Target, a FlgD/Vpr Ig-like domain-containing protein from a Gemmatimonadota bacterium: MHANAPNPFNAETIISFDLPDAGEARLAVFNLAGQQVAQLIDRPLDAGHHTYRWNARTDDGRPLATGVYLYRLEALGMIRSGKRLLLR

Starting binder, an antibody Fv: VH: QVQLVQSGAEVKKPGSSVKVSCRASGGTFNINGISWVRQAPGQGLEWMGGIIPVFGSIHYAQKFQGRVTITADASTSTAYMELSSLRSEDTAVYYCARSRDLDEDDGFQDWYLFAYWGQGTLVTVSS VL: AIRMTQSPSSVSASVGDRVTITCRASQSISSYLAWYQQKPGKAPKLLIYSASSLQSGVPSRFSGSGSGTDFTLTISSLQPEDFATYYCQQNLSYEVTFGPGTKVDIK

Computed backbone of the complex, before any changes:
């Protein structure tokens, strides 16, 4: 059956964070082996609250497989991360 | 569930080094950060540094830069902290601490939120 | 490094009292603040993260508030097991810093 097969166009993840000051920000996605599979942000961001919607695709547009992925934000001397179970 | 078990207490002379181990069980070692936090008698908590094995990221508090070395061995799920050039002021309980589990919520989980702690290792530095 | 202060340094209280502890950061840390409880001879225990989120297994009498530089931990009705030292901690940057602690003693 197909009840648990994900719809690739409806797979999205919301990533939110706060920056107390403006600065360079880098947000990337990694697999559990520590390999980068997508770069979502690599630019200056203003201070404030930021929200990014990610479509669970690599940088070249290829859909990612079902699994656990790690997000890593590097900004203002901080390193933060989260994880998401992607269902396809 | 998650347990952190540290090596036993040590008595050291000034000028020597100490290496404390922290064995993690339960959960995935490679993707969770391990930090070292010390507490001198009657004093507060002091972060020394930490490692995130999956990324190979190692960071030290500026105060300990050059004296502390933090490593991890994923095959044994063990982190190590070595402090060199010991002085009497280094007498403290040394804790390892692991980040909060990264849950399925898309909110960020910081490597430096310490949900799991070892039992502590007393290191006494005296002549 | 971001300096953290706490007030008061100690408080004497009775079971059932409302206890409020404040924490101040030397610069804005947004909501990147945690609270820990530590009893003598024990490792710290995480209570609150992200300024106001309760860690799993922590009783609802604990609450956190604040953003920016000023933060508060509140115990709405003190219980016998709550006599401990409480630490705030910023985690905006990797160089983590703790406040000096607030000791809550039995009156």
């Amino acid at each position: 059956m197909h009840a648990n097969a994900p719809n690739p166009f409806n797979a999205e993840t919301i990533i939110s964070f706060d920056l107390p000051d403006a600065g360079e920000a880098r947000l990337a996605v990694f697999n559990l082996a520590g390999q980068q599979v997508a770069q979502l942000i690599d630019r200056p961001l203003d201070a404030g609250h930021h929200t990014y919607r990610w479509n669970a695709r690599t940088d070249d547009g290829r859909p990612l497989a079902t699994g656990v992925y790690l997000y890593r934000l590097e900004a203002l001397g901080m390193i933060r991360s989260g994880k998401r179970l992607l269902l396809r | 569930q998650v347990q952190l078990v540290q090596s036993g207490a040590e008595v050291k002379k000034p000028g020597s080094s100490v290496k404390v181990s922290c064995r993690a069980s339960g959960g995935t070692f490679n993707i969770n950060g391990i930090s070292w936090v010390r507490q001198a008698p009657g004093q507060g908590l002091e972060w020394m540094g930490g490692i995130i094995p999956v990324f190979g990221s190692i960071h030290y508090a500026q105060k300990f830069q050059g004296r502390v070395t933090i490593t991890a061995d994923a095959s044994t799920s063990t982190a190590y902290m070595e402090l060199s050039s010991l002085r009497s002021e280094d007498t403290a309980v040394y804790y390892c601490a692991r980040s909060r589990d990264l849950d399925e919520d898309d909110g960020f989980q910081d490597w430096y939120l310490f949900a799991y702690w070892g039992q502590g290792t007393l290191v006494t530095v005296s002549s | 490094a971001i300096r953290m202060t706490q007030s008061p340094s100690s408080v004497s209280a009775s079971v059932g009292d409302r206890v409020t502890i404040t924490c101040r950061a030397s610069q804005s840390i947004s909501s990147y603040l945690a609270w820990y409880q530590q009893k003598p001879g024990k490792a710290p225990k995480l209570l609150i993260y992200s300024a106001s989120s309760l860690q799993s297994g922590v009783p609802s009498r604990f609450s956190g508030s604040g953003s920016g530089t000023d933060f508060t931990l509140t115990i709405s009705s003190l219980q016998p097991e709550d006599f401990a030292t409480y630490y705030c901690q910023q985690n905006l940057s990797y160089e983590v810093t703790f406040g000096p602690g607030t000791k809550v003693d039995i009156k």

The site centres on the target's strand residues I79 to R84, with hydrophobic side chains such as F17, F30, L70 and Y71 nearby. Binder residues are marked HC (heavy chain) or LC (light chain), unmarked residues are the target's, and numbering runs sequentially along each chain. All structures and outcomes here are computed predictions, untested by experiment. Each variant is built on and compared with the baseline, the best design so far.

Q: What does HC F55N, in CDR-H2, do?

A: The variant scores below the baseline and is dropped. The phenylalanine rests against F30, L70 and R72, whereas asparagine only grazes L70. HC D106 gains a backbone hydrogen bond to R84, but a small polar side chain probably cannot replace a ring on this largely hydrophobic patch.

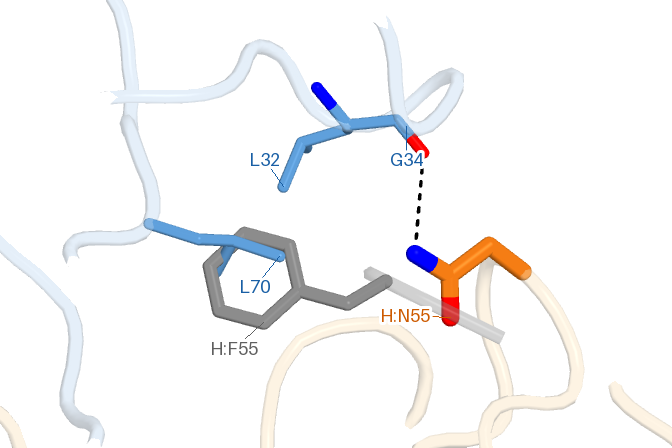
HC F55N near L32, G34 and L70, with the old side chain gray, the new one orange and target residues blue. The close-ups each come from a single predicted structure, whose polar contacts are dashed; only those that persist from model to model count as bonds in the text.

Q: How do HC I31E, HC W111H and HC Y112S fare together?

A: They are predicted to boost binding, and all three enter the baseline. In CDR-H1, HC E31 trades hydrophobic contact with L32 and L70 for a salt bridge to K83. In CDR-H3, the tryptophan touched only S81, while histidine lies along I79, R80 and S81 and hydrogen-bonds to the serine. Neither residue at HC 112 makes steady contact. The new polar pairings are plausible contributors, though their effects cannot be separated.

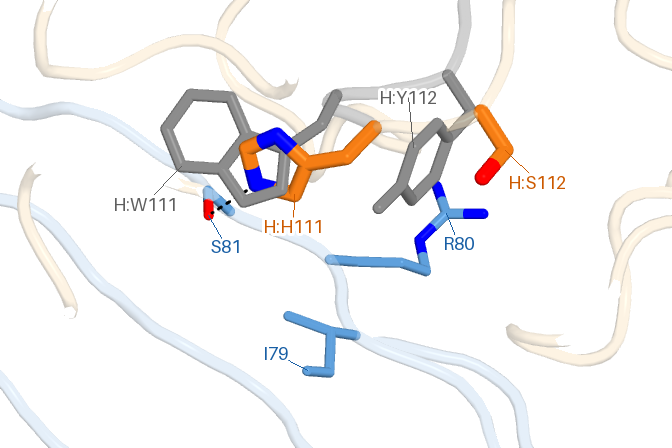
HC W111H and HC Y112S, shown with I79, R80 and S81.

Q: What happens with HC F55S?

A: This variant is expected to be a much weaker binder. Serine still touches F30 and R72, even hydrogen-bonding to the arginine, but loses L70. HC D106 also gains a salt bridge to R84. As with asparagine, added polar bonds seem a poor trade for the ring's broad hydrophobic surface.

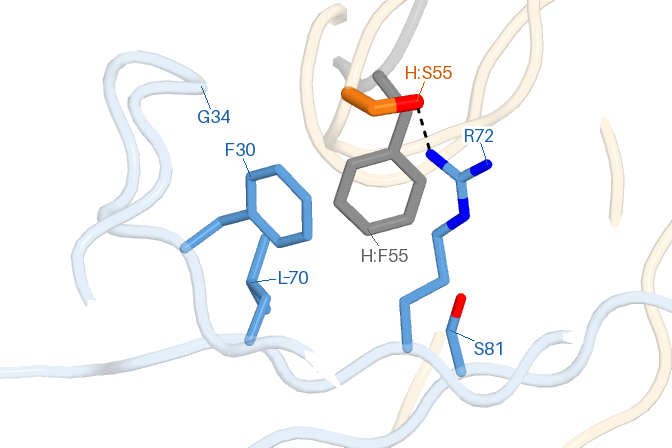
HC F55S with F30, L70, R72 and S81.

Q: What is the effect of LC Y94K, in CDR-L3?

A: It is predicted to be helpful and is kept. The tyrosine lay against G77 with a backbone-to-backbone hydrogen bond. Lysine only brushes G77 and M78, and HC H59 loses its contact with I79. These losses do not explain the improvement.

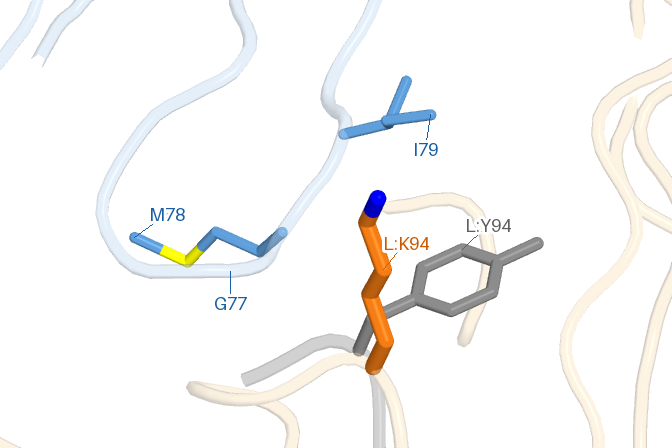
LC Y94K beside G77, M78 and I79.

Q: What comes of combining HC E104I, HC S112Y and LC N91Y?

A: The variant scores about level with the baseline, which stays. HC I104 settles against K83, which glutamate hardly reached, and HC Y112 finds M78. HC D105 gains a backbone bond with K83, and HC L102 meets G82. However, LC Y91 loses the backbone hydrogen bond that asparagine made to R80, so gains and losses may cancel.

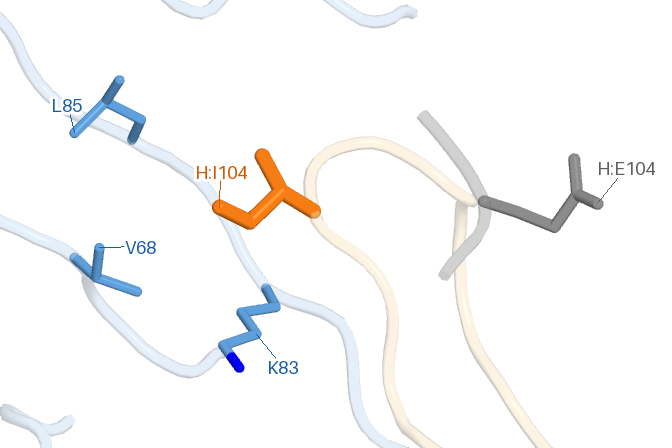
HC E104I with V68, K83 and L85.

Q: And HC G33A together with HC E104I and HC S112Y?

A: This set scores above the baseline and replaces it, restoring the original tyrosine at HC 112. Again HC I104 meets K83, HC Y112 meets M78, and HC D105 bonds to the K83 backbone. LC L92 adds contact with L76 and a backbone hydrogen bond to R80. Isoleucine may suit the hydrocarbon stem of the lysine, as tyrosine suits methionine. HC 33, in CDR-H1, has no steady contact before or after, so any effect there is presumably indirect.

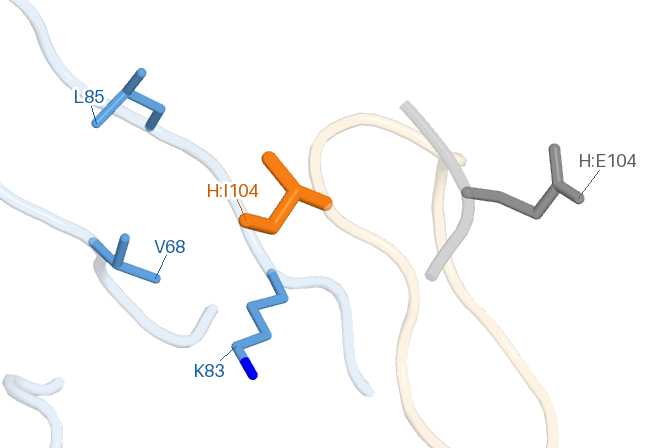
HC E104I and the target's V68, K83 and L85.

Q: What follows from HC L102Q, HC D110Y and LC K94I?

A: They are predicted to diminish binding sharply. HC Q102 hydrogen-bonds to S81 but gives up the leucine's contact with K83. HC Y110 leans on R80 without the aspartate's salt bridge. LC I94 touches G77, M78 and I79, with its backbone bond shifted from L76 to G77, and LC L92 and LC S93 both leave L76. The lost charge pair is one suspect among several.

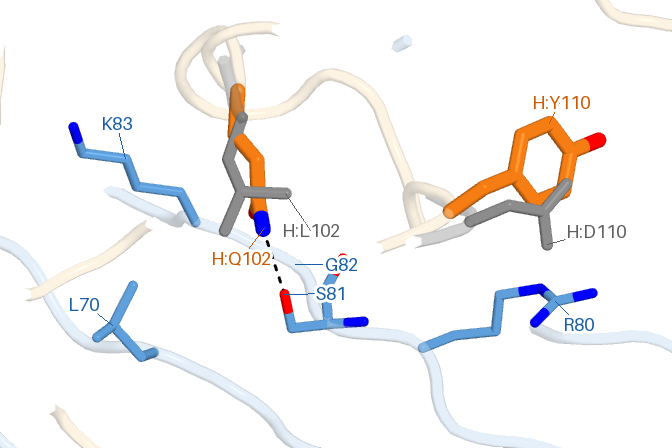
HC L102Q and HC D110Y with L70, R80, S81 and K83.

Q: What does LC N91Y do as a single change?

A: The variant is expected to be a stronger binder and becomes the baseline. This time tyrosine keeps the backbone hydrogen bond to R80, and HC F108 gains contact with G82, perhaps because the larger residue helps seat CDR-H3. This design differs from the earlier LC N91Y variant only by HC G33A and comes out ahead, so the alanine appears useful in this setting.

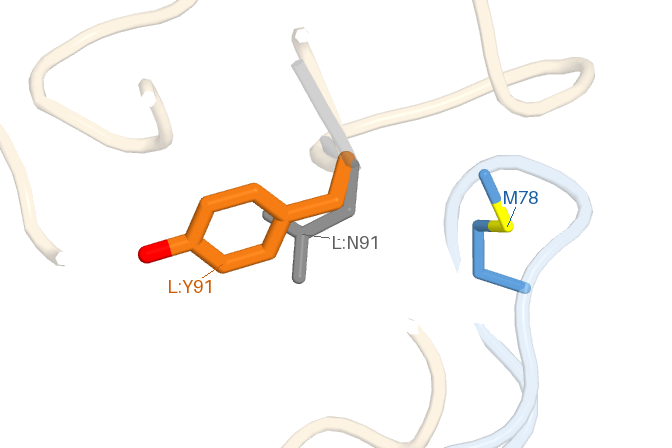
LC N91Y near M78.

Q: How does LC Y32G, in CDR-L1, compare?

A: It is predicted to be harmless but brings no gain, so tyrosine stays. The ring rests on P20 and R80, while glycine makes no steady contact. Those contacts apparently contribute little, a reminder that touching the target does not make a residue essential.

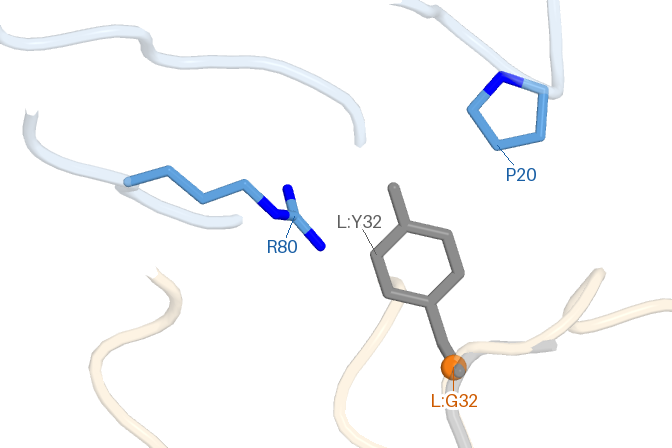
LC Y32G with P20 and R80.

Q: What about HC V54Y, HC Q109R and LC E95N?

A: The variant scores far below the baseline, and the antibody takes a different pose. HC 54, in CDR-H2, moves from L70 to I79 and hydrogen-bonds to E74. HC R109 loses the backbone pairing with S81 and only skims P20 and R80. LC 95 loses its faint contact with M78. With the whole interface shifted, no one change can be blamed.

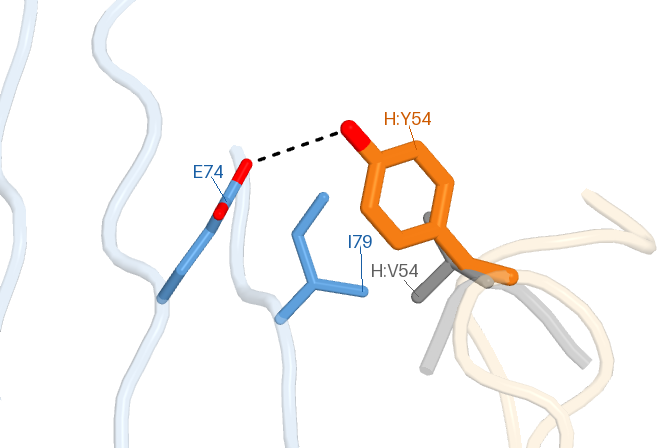
HC V54Y with E74 and I79.

Q: What is the result of HC D106H, HC F108L and HC Q109R?

A: The combination is predicted to be very harmful. HC F108, in the middle of CDR-H3, touches I15, F17, L27, Y71, L73 and R80 to G82, and leucine loses I15, F17, L27 and G82. HC H106 gains hydrogen bonds to N7 and R84, and HC R109 keeps the S81 backbone pairing, but LC Y32 and LC Y91 let go of R80. An underfilled hydrophobic pocket is a likely factor, and arginine may sit poorly near the positive R80.

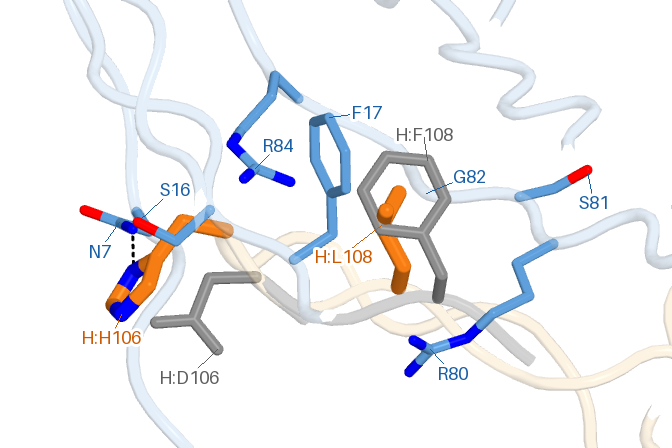
HC F108L and HC D106H with N7, F17, R80, G82 and R84.

Q: What does HC Q109V do?

A: It is predicted to diminish binding greatly. The backbone pairing with S81 survives, but HC F108 loses F17 and G82, and HC I104 loses R84. Although the bond at HC 109 uses only main-chain atoms, the side chain evidently matters, possibly by shaping the loop that positions HC F108.

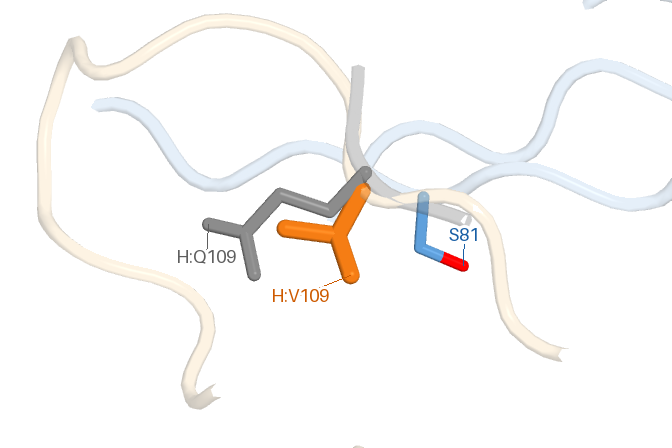
HC Q109V next to S81.

Q: How does LC L92K turn out?

A: A weaker binder is expected. Lysine keeps the P20 contact and the backbone bond to R80, and adds a salt bridge to D21, but loses L76. HC F108 also slips from G82 and LC S30 from P20. A salt bridge that is probably exposed to water may be worth less than leucine's hydrophobic fit between P20 and L76.

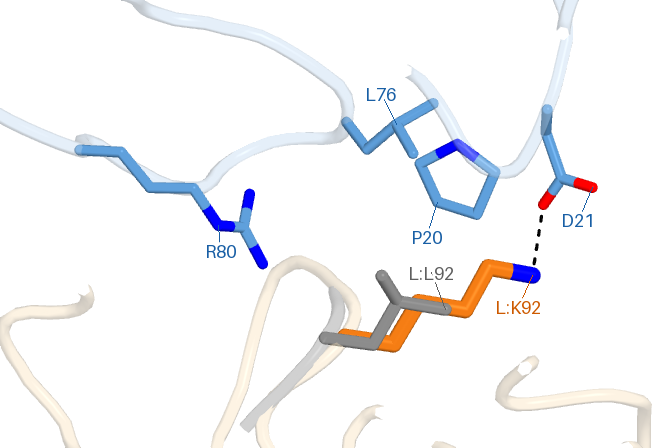
LC L92K among P20, D21, L76 and R80.

Q: What happens when HC F108Y adds a hydroxyl to the ring?

A: The variant scores below the baseline. Tyrosine keeps all the phenylalanine's contacts except I15 and gains no hydrogen bond. The pocket seems to disfavor a polar tip, which would have to shed water without finding a partner.

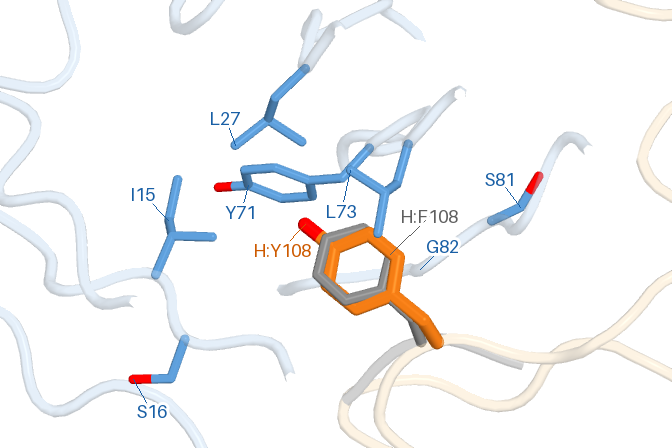
HC F108Y with I15, L27, Y71 and L73.

Q: How do HC E31D, LC Y32W and LC Y91Q perform?

A: Together they are predicted to be strongly harmful. The shorter HC D31 keeps the K83 salt bridge but no longer reaches L70, as glutamate now does. LC W32 holds R80 and loses P20, and LC Q91 loses the backbone bond to R80. Contacts of HC I104 with K83 and HC Y112 with M78 also disappear. Each change preserves some chemistry, yet the overall fit appears to loosen.

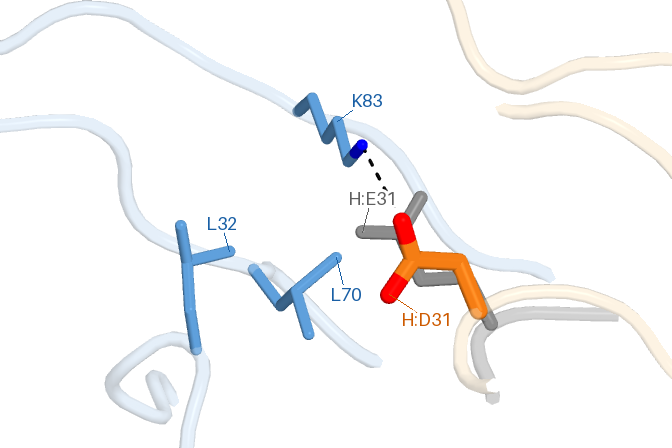
HC E31D with L32, L70 and K83.

Q: What do HC I52W, HC G107N and HC F108L produce?

A: This variant is expected to be a far weaker binder. In CDR-H2, HC W52 adds R72 and S81 to the isoleucine's contact with I79, while HC N107, like glycine, makes only glancing contact. HC L108 again misses I15, F17, L27 and G82. The extra contact at HC 52 may not offset the emptier pocket, and replacing a glycine could also strain the loop.

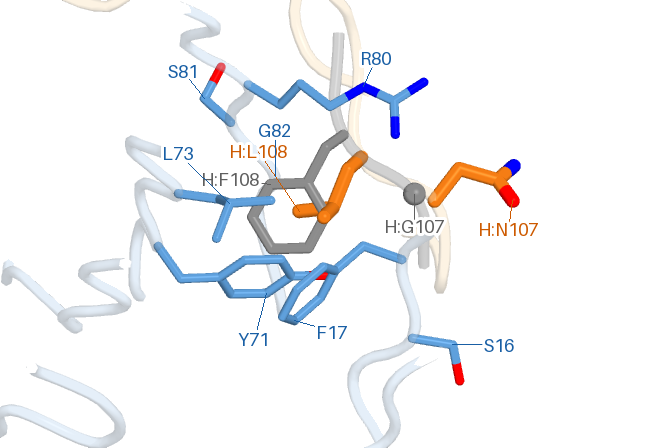
HC F108L and HC G107N with F17, Y71, L73 and S81.

Q: What if HC F108L comes with LC Y32F and LC L92Y?

A: The variant falls well below the baseline in score. HC L108 keeps F17 here but still misses I15, L27 and G82. LC F32 exchanges R80 for M78. LC Y92 hydrogen-bonds to D21 while giving up P20, L76 and the backbone bond to R80. Every variant with leucine at HC 108 does badly, which suggests it is too small, although it is never tried alone.

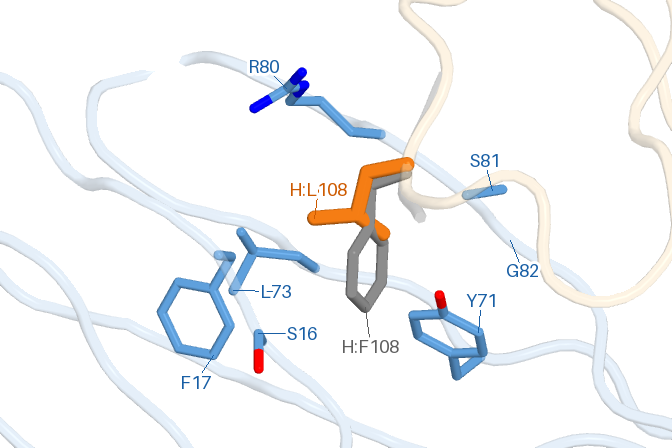
HC F108L with F17, Y71, L73 and R80.

Q: What is the outcome of HC L102R, HC Y112L and LC Y91D?

A: A large drop in binding is predicted. HC R102 replaces the leucine's packing against S81 and K83 with hydrogen bonds to them, bringing a positive charge near the lysine. HC L112 loses M78, LC D91 loses the backbone bond to R80, and LC L92 leaves P20 and L76. Lost packing in both chains could account for the result, but the changes are not tested separately.

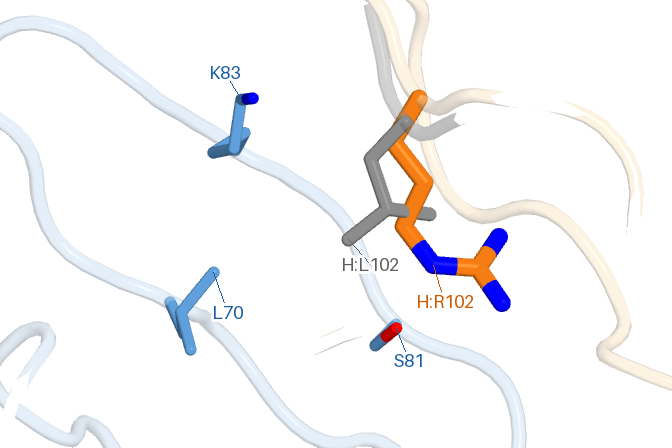
HC L102R with L70, S81 and K83.

The best design is the baseline established by the single change LC N91Y, and it scores far above the start, with a confidently predicted interface. It carries HC I31E, HC G33A, HC E104I, HC W111H, LC N91Y and LC Y94K.

Final sequence: VH: QVQLVQSGAEVKKPGSSVKVSCRASGGTFNENAISWVRQAPGQGLEWMGGIIPVFGSIHYAQKFQGRVTITADASTSTAYMELSSLRSEDTAVYYCARSRDLDIDDGFQDHYLFAYWGQGTLVTVSS VL: AIRMTQSPSSVSASVGDRVTITCRASQSISSYLAWYQQKPGKAPKLLIYSASSLQSGVPSRFSGSGSGTDFTLTISSLQPEDFATYYCQQYLSKEVTFGPGTKVDIK

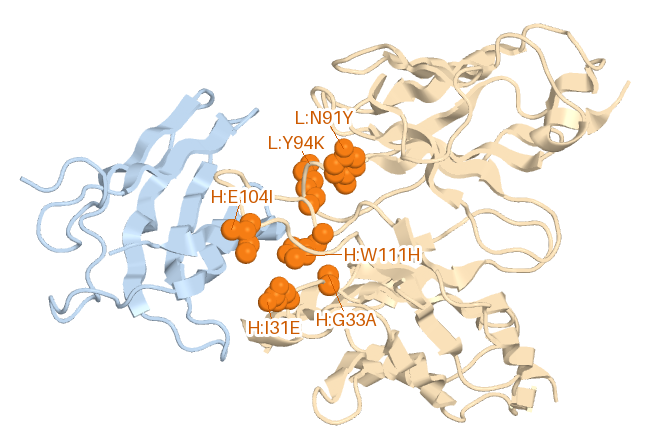
The whole final complex, with the target pale blue, the binder pale orange and side chains that differ from the start as orange spheres.

On this target, the predictions favor hydrophobic anchors around backbone pairing with S81 and K83. Single changes support phenylalanine at HC 108, in the pocket formed by I15, F17, L27, Y71 and L73, and at HC 55, over F30, L70 and R72. They also support glutamine at HC 109, leucine at LC 92 between P20 and L76, tyrosine at LC 91 and lysine at LC 94. Alanine at HC 33 seems to help indirectly, while the ring at LC 32 appears dispensable.

With less certainty, because the changes come in groups, the predictions favor acids at HC 31 and HC 110 facing K83 and R80, aliphatic residues at HC 102 and HC 104 against K83, histidine at HC 111 by S81, and tyrosine at HC 112 on M78. They argue against small polar residues at HC 55, a hydroxyl or smaller side chain at HC 108, valine at HC 109, and giving up the packing at LC 92 for a polar bond to D21.